# Fitting a nanobody to a helical site on a DUF4259 protein

How can a binder cover hydrophobic side chains while also satisfying the charges around them? This site on a DUF4259 domain-containing protein from Clostridia poses that problem. Its helices mix leucine, isoleucine and phenylalanine with acidic residues and lysines, whose charges are costly to bury without a partner.

All structures and outcomes here are computed, and none of these binders has been made or tested.

Target sequence: MGIWGLDIYDDDLAMDIKREFEEYLEQGMDENEALEEVIFNNDSLLEEVEECGTFILVLGVLLKENQITNSKIDKLLRELKNNKEYWNYVRDNSNDLYESRMDLLKELI

Starting nanobody sequence: QLQLVESGGGLVQAGGSMRLSCAASRNIIWRLMGWHRQAPGKQRELVAKIDDDTTDYADSVKGRFTISRDNTKNTVYLQMNSLKVEDTAVYYCAAVSYFTGTTYWGQGTQVTVSS

Predicted complex (target, then binder):
């Protein structure tokens, strides 16, 4: 069993996304409403080489943690496997990070 | 919130073609997109819907109408060929959230098909 979630939430962006999600739940949104609001506010991250995969991964983790499914996020996770620009970026930062994030992706798909 | 603006409607002769556009203010990848229409004195009806590359059409328009999307422009299109007088209606763009099921509507664009 991988230690996914903990490694992703060491990333400042991922942790910020999770905190925003939790704030919406505290305001009375249900999980689907909160997730939609998070996506609405952070949608431009999908266009950023350095941040797109981290954003997609944290969305996948939030789905799993909250026991919900979403076919669009699932599709983005499967497509992420082949996003060479993102994975080169991650690997350039750390081989350990690359392996951790790839293991997380495999757990989510 | 999400805003939808239809364009491309107008007057066209029977047998003609017309292309409608629906520009969205936010990314449409998170929504089921569709076109509905309402003819005078009738209920609003689904015309076409698109979920990624999967499309579905009302029987009355199959083979004549094509829905498509351009995610980079946040725009959905309805290409209407072989138009008939009975296609005369106000056409509305719709977006349904994959998360909440909330439907967002445009203000509509009039299509009038003359014989």
């Amino acid at each position: 069993m991988g230690i996914w979630g903990l490694d992703i939430y060491d990333d400042d962006l991922a942790m910020d996304i999770k905190r925003e999600f939790e704030e919406y739940l505290e305001q009375g949104m249900d999980e689907n409403e909160a997730l939609e609001e998070v996506i609405f506010n952070n949608d431009s991250l999908l266009e950023e080489v350095e941040e797109c995969g981290t954003f997609i991964l944290v969305l996948g983790v939030l789905l799993k943690e909250n026991q919900i499914t979403n076919s669009k996020i699932d599709k983005l996770l499967r497509e992420l496997k082949n996003n060479k620009e993102y994975w080169n970026y991650v690997r350039d930062n750390s081989n350990d990070l690359y392996e951790s994030r790839m293991d997380l992706l495999k757990e989510l798909i | 919130q999400l805003q939808l603006v239809e364009s491309g409607g107008g007057l066209v002769q029977a047998g003609g073609s017309m292309r409608l556009s629906c520009a969205a203010s936010r990314n449409i990848i998170w929504r089921l997109m569709g076109w509905h229409r309402q003819a005078p004195g009738k209920q609003r009806e689904l015309v076409a819907k698109i979920d990624d590359d999967t499309t579905d059409y009302a029987d009355s328009v199959k083979g004549r109408f094509t829905i498509s999307r351009d995610n980079t422009k946040n725009t959905v299109y309805l290409q209407m060929n072989s138009l008939k007088v009975e296609d005369t209606a106000v056409y509305y763009c719709a977006a349904v959230s994959y998360f909440t099921g909330t439907t967002y509507w445009g203000q509509g664009t009039q299509v009038t098909v003359s014989s």

Numbering is sequential along each chain and follows no antibody scheme. Every replacement is in the binder, and each trial builds on the running best, initially the starting design.

## Across the binding loops CDR1, CDR2 and CDR3

Problem 1. Binder W30 lies against target I39, L46, K72, I73 and L76 and hydrogen-bonds to D43. Binder D52 forms salt bridges with target K72 and K75. What do W30L and D52Q do together?

Solution. Predicted affinity is lower, and the variant has no reliable pose. A smaller hydrophobic side chain or the lost charge could each be responsible.

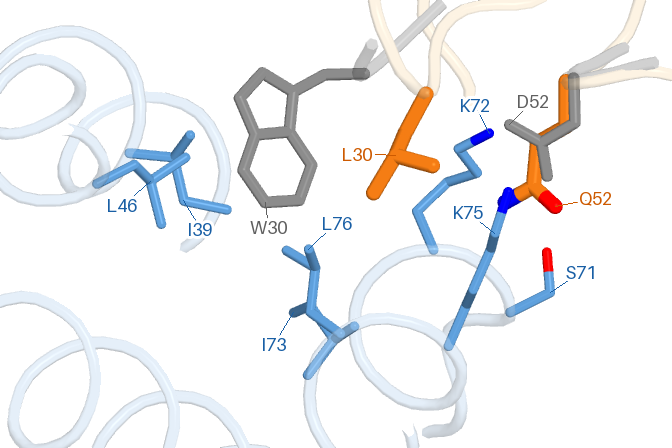
W30L and D52Q overlaid on the earlier pose near target I39, K72 and K75, with old side chains gray, new ones orange and target residues blue. These views use one predicted model apiece and draw its polar contacts as dashes; the text counts only contacts that most of the models share.

Problem 2. Binder R26 rests on target F40, while binder D51 only grazes target K72. How does R26F with D51Y fare?

Solution. It underperforms in silico, with no dependable placement. Both replacements trade a charge for a ring, which may suit this charged surface poorly.

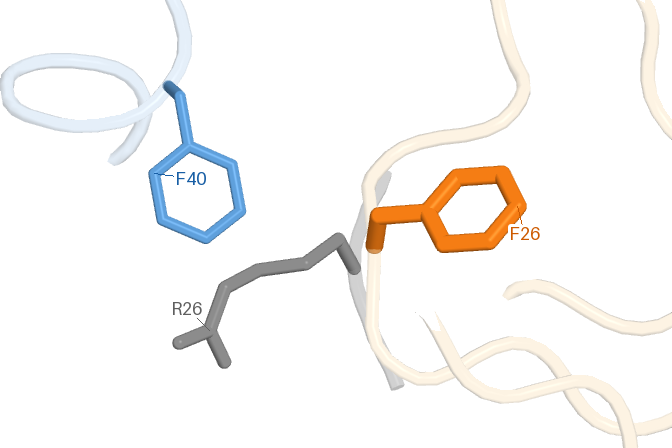
R26F overlaid on the earlier pose beside target F40.

Problem 3. Binder I29 brushes target L46 and K72, and binder F99 sits among target N32, L35, E36, I39, N70 and I73. What follows from I29D with F99L?

Solution. The modelled interaction gets weaker, and its geometry is uncertain. Aspartate may be costly near target L46, but this trial cannot separate the replacements.

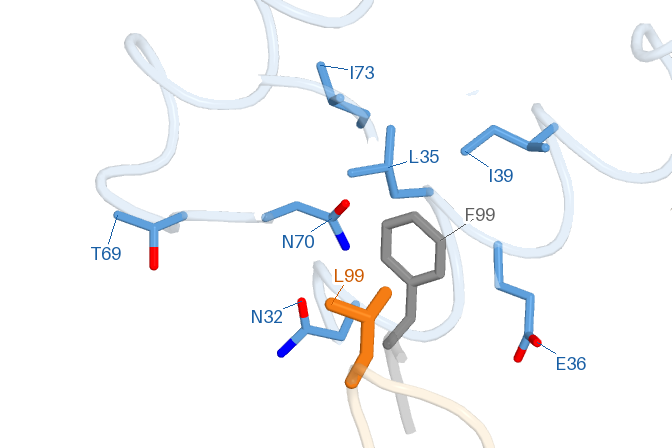
F99L superimposed on the earlier pose near target L35, E36 and I39.

Problem 4. Binder R31 forms a salt bridge with target E36, and binder Y98 leans on target K72. What happens with R31A and Y98Q?

Solution. The pair comes out behind in the prediction. Its contacts cannot be assigned, though shrinking both side chains plausibly leaves less to meet the target.

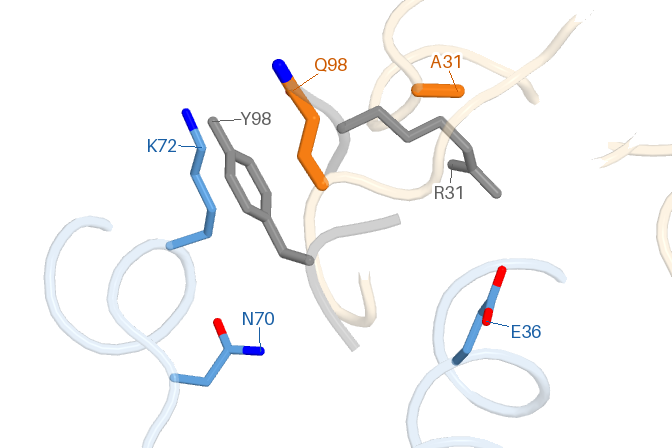
R31A and Y98Q with target E36, N70 and K72.

Problem 5. Binder I29 makes only glancing contact with target L46 and K72. What does I29F do alone?

Solution. The variant is a poorer predicted binder and lacks a trustworthy pose. There may be too little room for a rigid ring here.

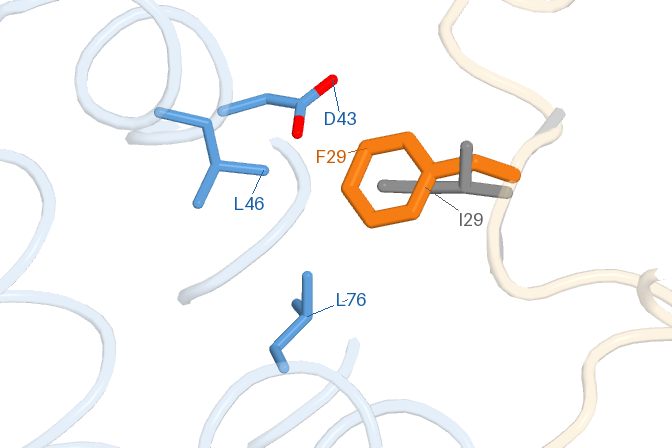
I29F overlaid on the earlier pose near target D43, L46 and L76.

Problem 6. Binder D52 pairs with target K72 and K75, and binder Y98 also touches K72. What is the effect of D52Q with Y98K?

Solution. Predicted affinity is lower, and no clear binding arrangement emerges. Removing an acid and adding a base beside target lysines probably worsens the charge match.

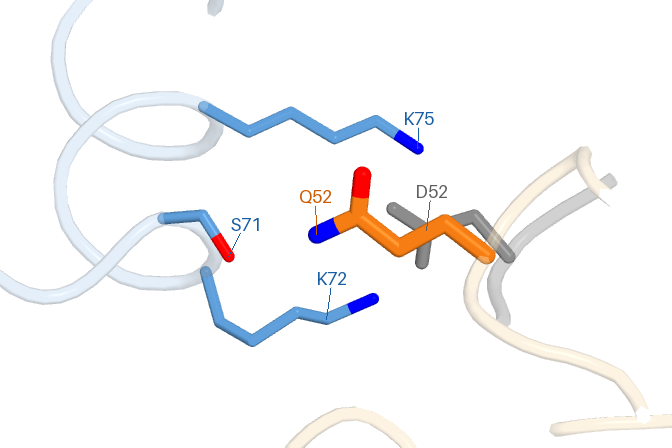
D52Q superimposed on the earlier pose beside target S71, K72 and K75.

Problem 7. The ring of binder Y98 lies against target K72. How does Y98I compare?

Solution. It underperforms in silico, so the starting design remains the running best. The pose is unresolved, but branched isoleucine may fit along the lysine less well than a flat ring.

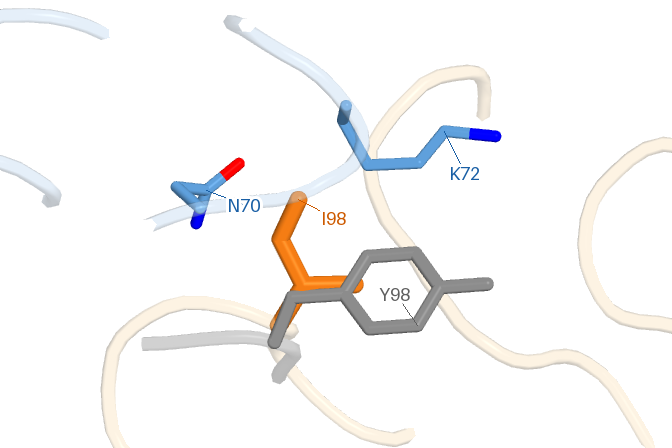
Y98I overlaid on the earlier pose near target N70 and K72.

Problem 8. Binder R31 pairs with target E36, and binder Y98 contacts target K72. What do R31Y and Y98Q do together?

Solution. Predicted affinity is far higher, and both replacements enter the running best. Y31 rests on target F40, while Q98 keeps the K72 contact and adds a backbone hydrogen bond to target N70. Binder F99 loses target I73, and binder T100 loses its hydrogen bond to target E36.

Trial 4 differs only in having alanine at 31, so tyrosine makes the difference between those variants, perhaps through ring-to-ring contact with F40. The contribution of Q98 itself is not isolated.

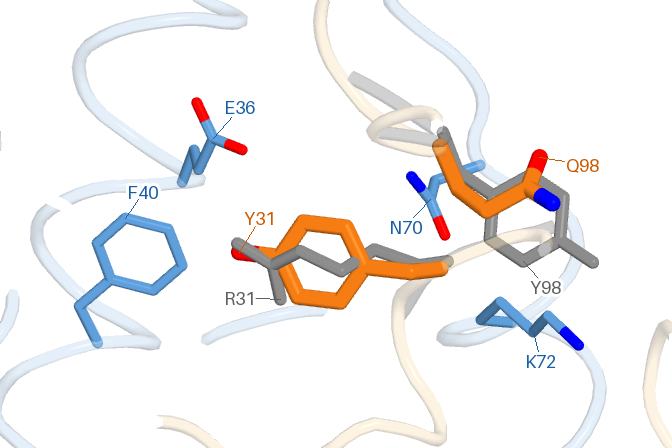
R31Y and Y98Q with target E36, F40, N70 and K72.

## The hydrophobic surface around target I39

Problem 9. Binder S97 hydrogen-bonds to target E36, and binder F99 touches target N32, L35, E36, I39 and N70. How does S97K with F99H fare?

Solution. It comes out far behind in the prediction, without a reliable pose. Lysine may be too long to replace serine despite the nearby acid, and histidine may be too polar for L35 and I39.

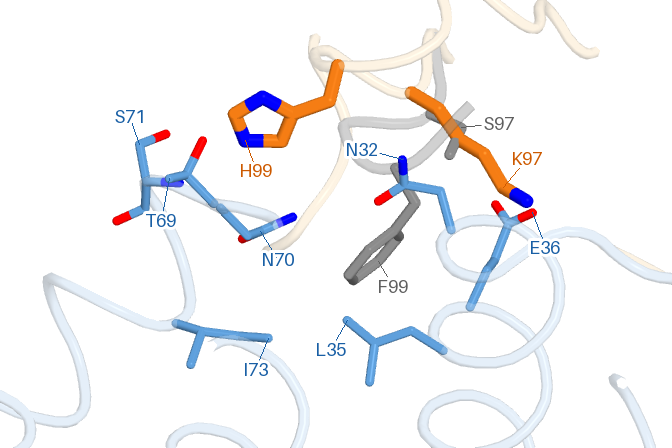
S97K and F99H overlaid on the earlier pose near target L35, E36 and N70.

Problem 10. Binder W30 now covers target I39, L46, K72 and L76 and hydrogen-bonds to D43. What does W30Y do?

Solution. The modelled interaction gets much weaker, and the new contacts are uncertain. Tyrosine is also aromatic, but its different shape may push a hydroxyl against nonpolar surface.

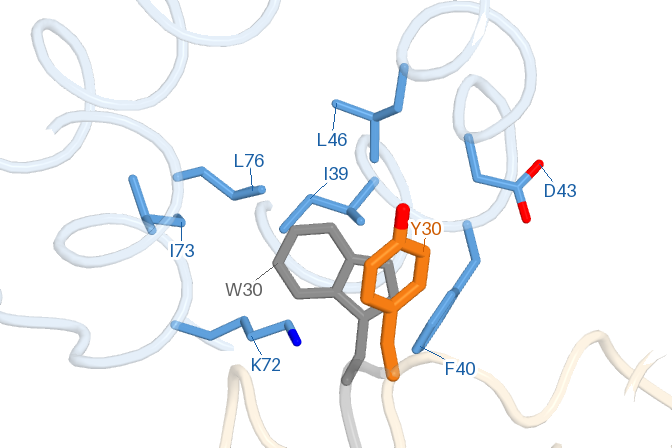
W30Y among target I39, D43, L46, K72 and L76.

Problem 11. Binder F99 contacts the target's acidic E36 as well as L35 and I39. What follows from F99R?

Solution. The result is a far poorer predicted binder that cannot be placed with confidence. Burying a charge beside hydrophobic residues probably costs more than any attraction to E36 repays.

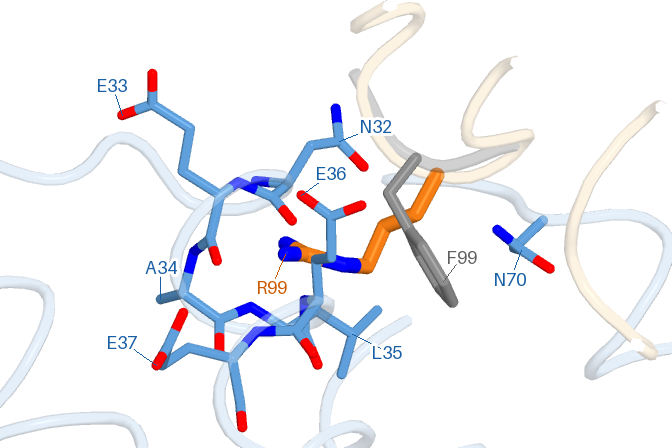
F99R superimposed on the earlier pose near target E33, L35, E36 and E37.

Problem 12. Binder W30 still spans target I39, L46, K72 and L76, with its hydrogen bond to D43. How does W30M compare?

Solution. It outperforms the running best in silico and is carried forward. M30 keeps I39, K72 and L76 but gives up L46 and the hydrogen bond. Elsewhere, binder R26 gains contact with target D43, binder N27 gains a backbone hydrogen bond to it, and binder F99 regains target I73. Slim, flexible methionine may let the loops settle closer.

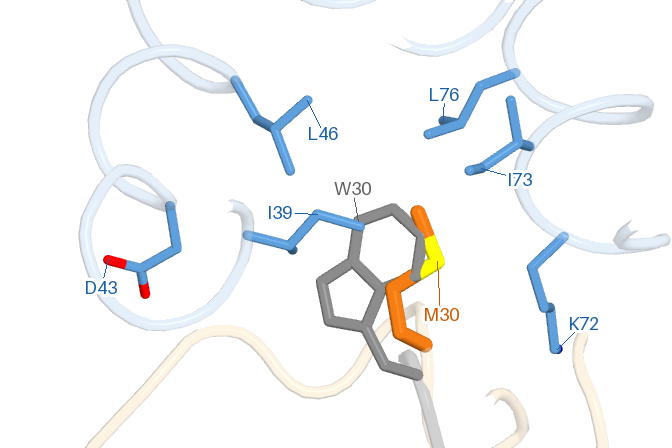
W30M among target I39, D43, L46, K72 and L76.

## Around target K72 and N70

Problem 13. In the running best, binder D51 forms a salt bridge with target K72. What is the effect of D51Y?

Solution. Predicted affinity is much lower, with no dependable pose. Tyrosine removes the charge that complements K72 and adds bulk, either of which could also contribute to the result of trial 2.

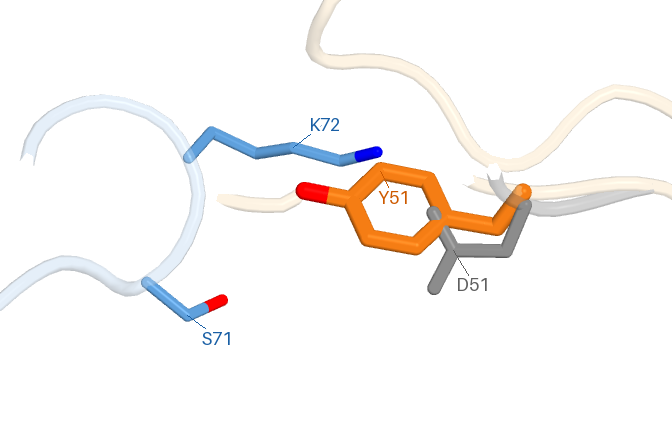
D51Y overlaid on the earlier pose beside target S71 and K72.

Problem 14. Binder Q98 touches target K72 and makes a backbone hydrogen bond to N70. Binder F99 meets target N32, L35, E36, I39, N70 and I73. What do Q98F and F99L do together?

Solution. The pair comes out ahead in the prediction and joins the running best. F98 preserves the contacts of Q98, L99 keeps only L35, E36 and N70, and binder M30 loses target L76. These reduced contacts do not explain the gain, though leucine may fit with less strain. F99L also appears in trial 3, so that loss may reflect I29D or the different surrounding residues.

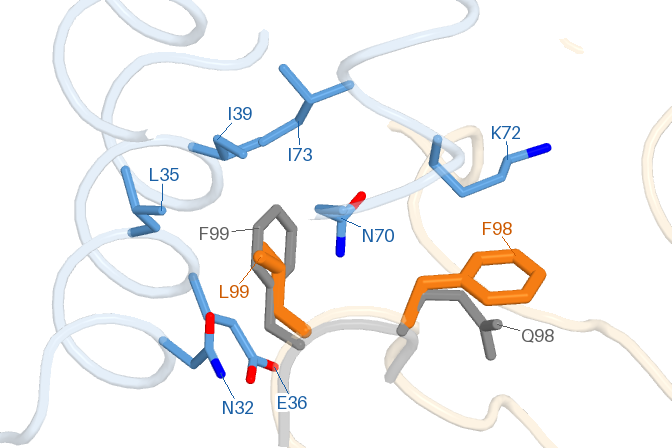
Q98F and F99L with target L35, E36, I39, N70 and K72.

## Where CDR1 and CDR3 meet the helices

Problem 15. Binder M30 now touches target I39, K72 and I73. Binder F98 lies on target K72 and makes a backbone hydrogen bond to N70. How does M30W with F98Y fare?

Solution. The modelled interaction gets weaker. W30 additionally reaches target L46 and L76, while Y98 keeps K72 but loses the bond to N70. Binder N27 gains a hydrogen bond to target D43, and binder L99 reaches target I39. However, binder R26 loses its hydrogen bond to the backbone of target F40, along with its packing and salt bridge with D43. The added bulk may displace these polar contacts, though neither replacement is isolated.

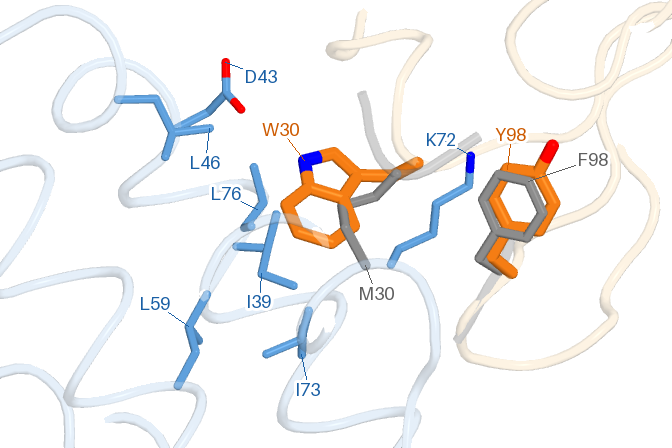
M30W and F98Y with target I39, D43, L46, K72 and L76.

Problem 16. Binder L99 sits against target L35, E36 and N70. What does L99F do alone?

Solution. The variant is a much poorer predicted binder. F99 adds target I39 and I73, but binder M30 loses I73. Hydrogen bonds also disappear between binder R26 and the target F40 backbone, and between binder Y104 and target E36. This trial isolates a preference for leucine at 99 alongside F98, probably because the larger ring disturbs contacts elsewhere.

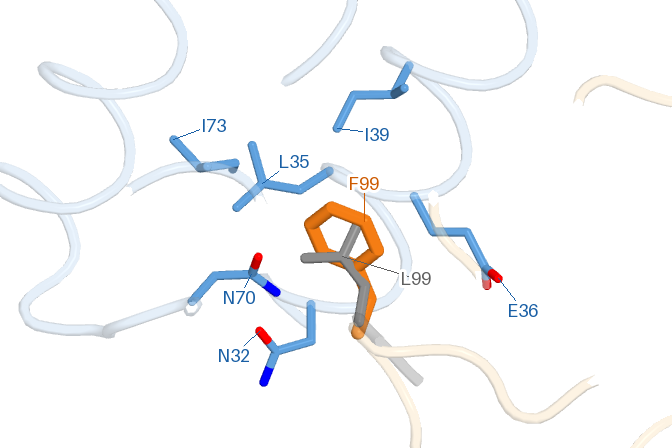
L99F among target L35, E36, I39, N70 and I73.

Problem 17. Binder N27 touches target D43 and makes a backbone hydrogen bond to it, while binder M30 contacts target I39, K72 and I73. What follows from N27Y with M30L?

Solution. The pair underperforms in silico by a wide margin. Y27 keeps the backbone bond, reaches target L46 and E47, and hydrogen-bonds to E47. L30 keeps I39 and K72 but loses I73. Branched leucine may fit less well than methionine, but the contacts do not explain so large a drop, and either replacement could be responsible.

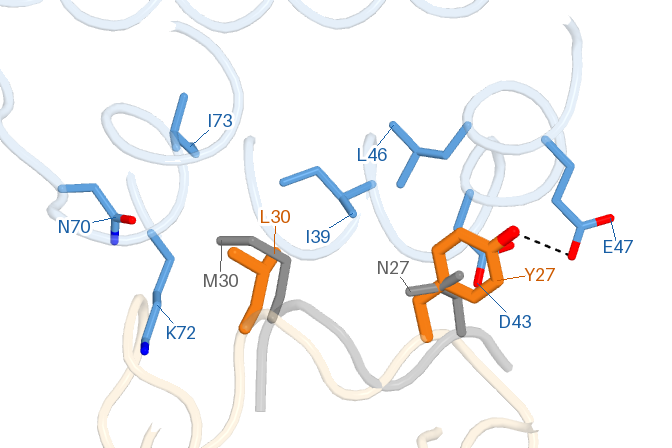
N27Y and M30L with target I39, D43, L46, E47 and I73.

## The whole interface

The overall best comes from trial 14 and is a far better predicted binder than the start, with a confidently modelled interface. It carries W30M, R31Y, Y98F and F99L.

Final sequence: QLQLVESGGGLVQAGGSMRLSCAASRNIIMYLMGWHRQAPGKQRELVAKIDDDTTDYADSVKGRFTISRDNTKNTVYLQMNSLKVEDTAVYYCAAVSFLTGTTYWGQGTQVTVSS

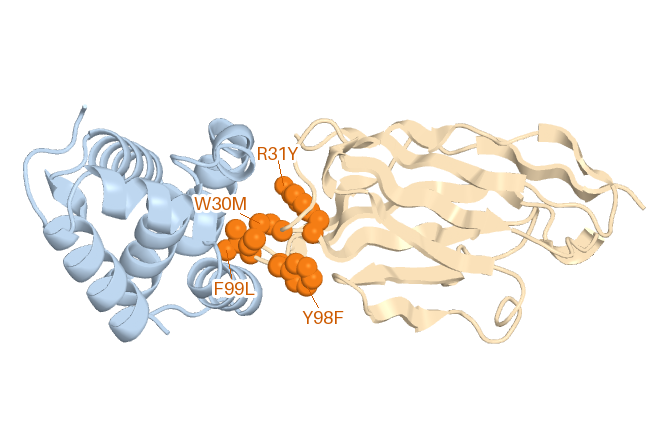
The final complex, with the target pale blue, the binder pale orange and side chains that differ from the start as orange spheres.

On the target's hydrophobic surface, the predictions favor medium-sized nonpolar side chains: binder M30 against target I39, K72 and I73, and binder L99 against target L35. Beside them, binder F98 lies on target K72 and makes a backbone hydrogen bond to N70, as glutamine also can. Tyrosine is favored over alanine at binder position 31, although its contact with target F40 is absent from the final model.

Around these positions, the predictions favor keeping complementary polar partners. Binder D51 and D52 meet the target lysines, binder R26 and N27 hold target D43, and the hydroxyl-bearing binder residues S97, T100 and Y104 hydrogen-bond to target E36.

The predictions disfavor arginine at binder position 99, tyrosine at 30 or 51, phenylalanine at 29 and isoleucine at 98. They also disfavor larger rings at 30 or 99 that touch more of the target while polar contacts elsewhere are lost.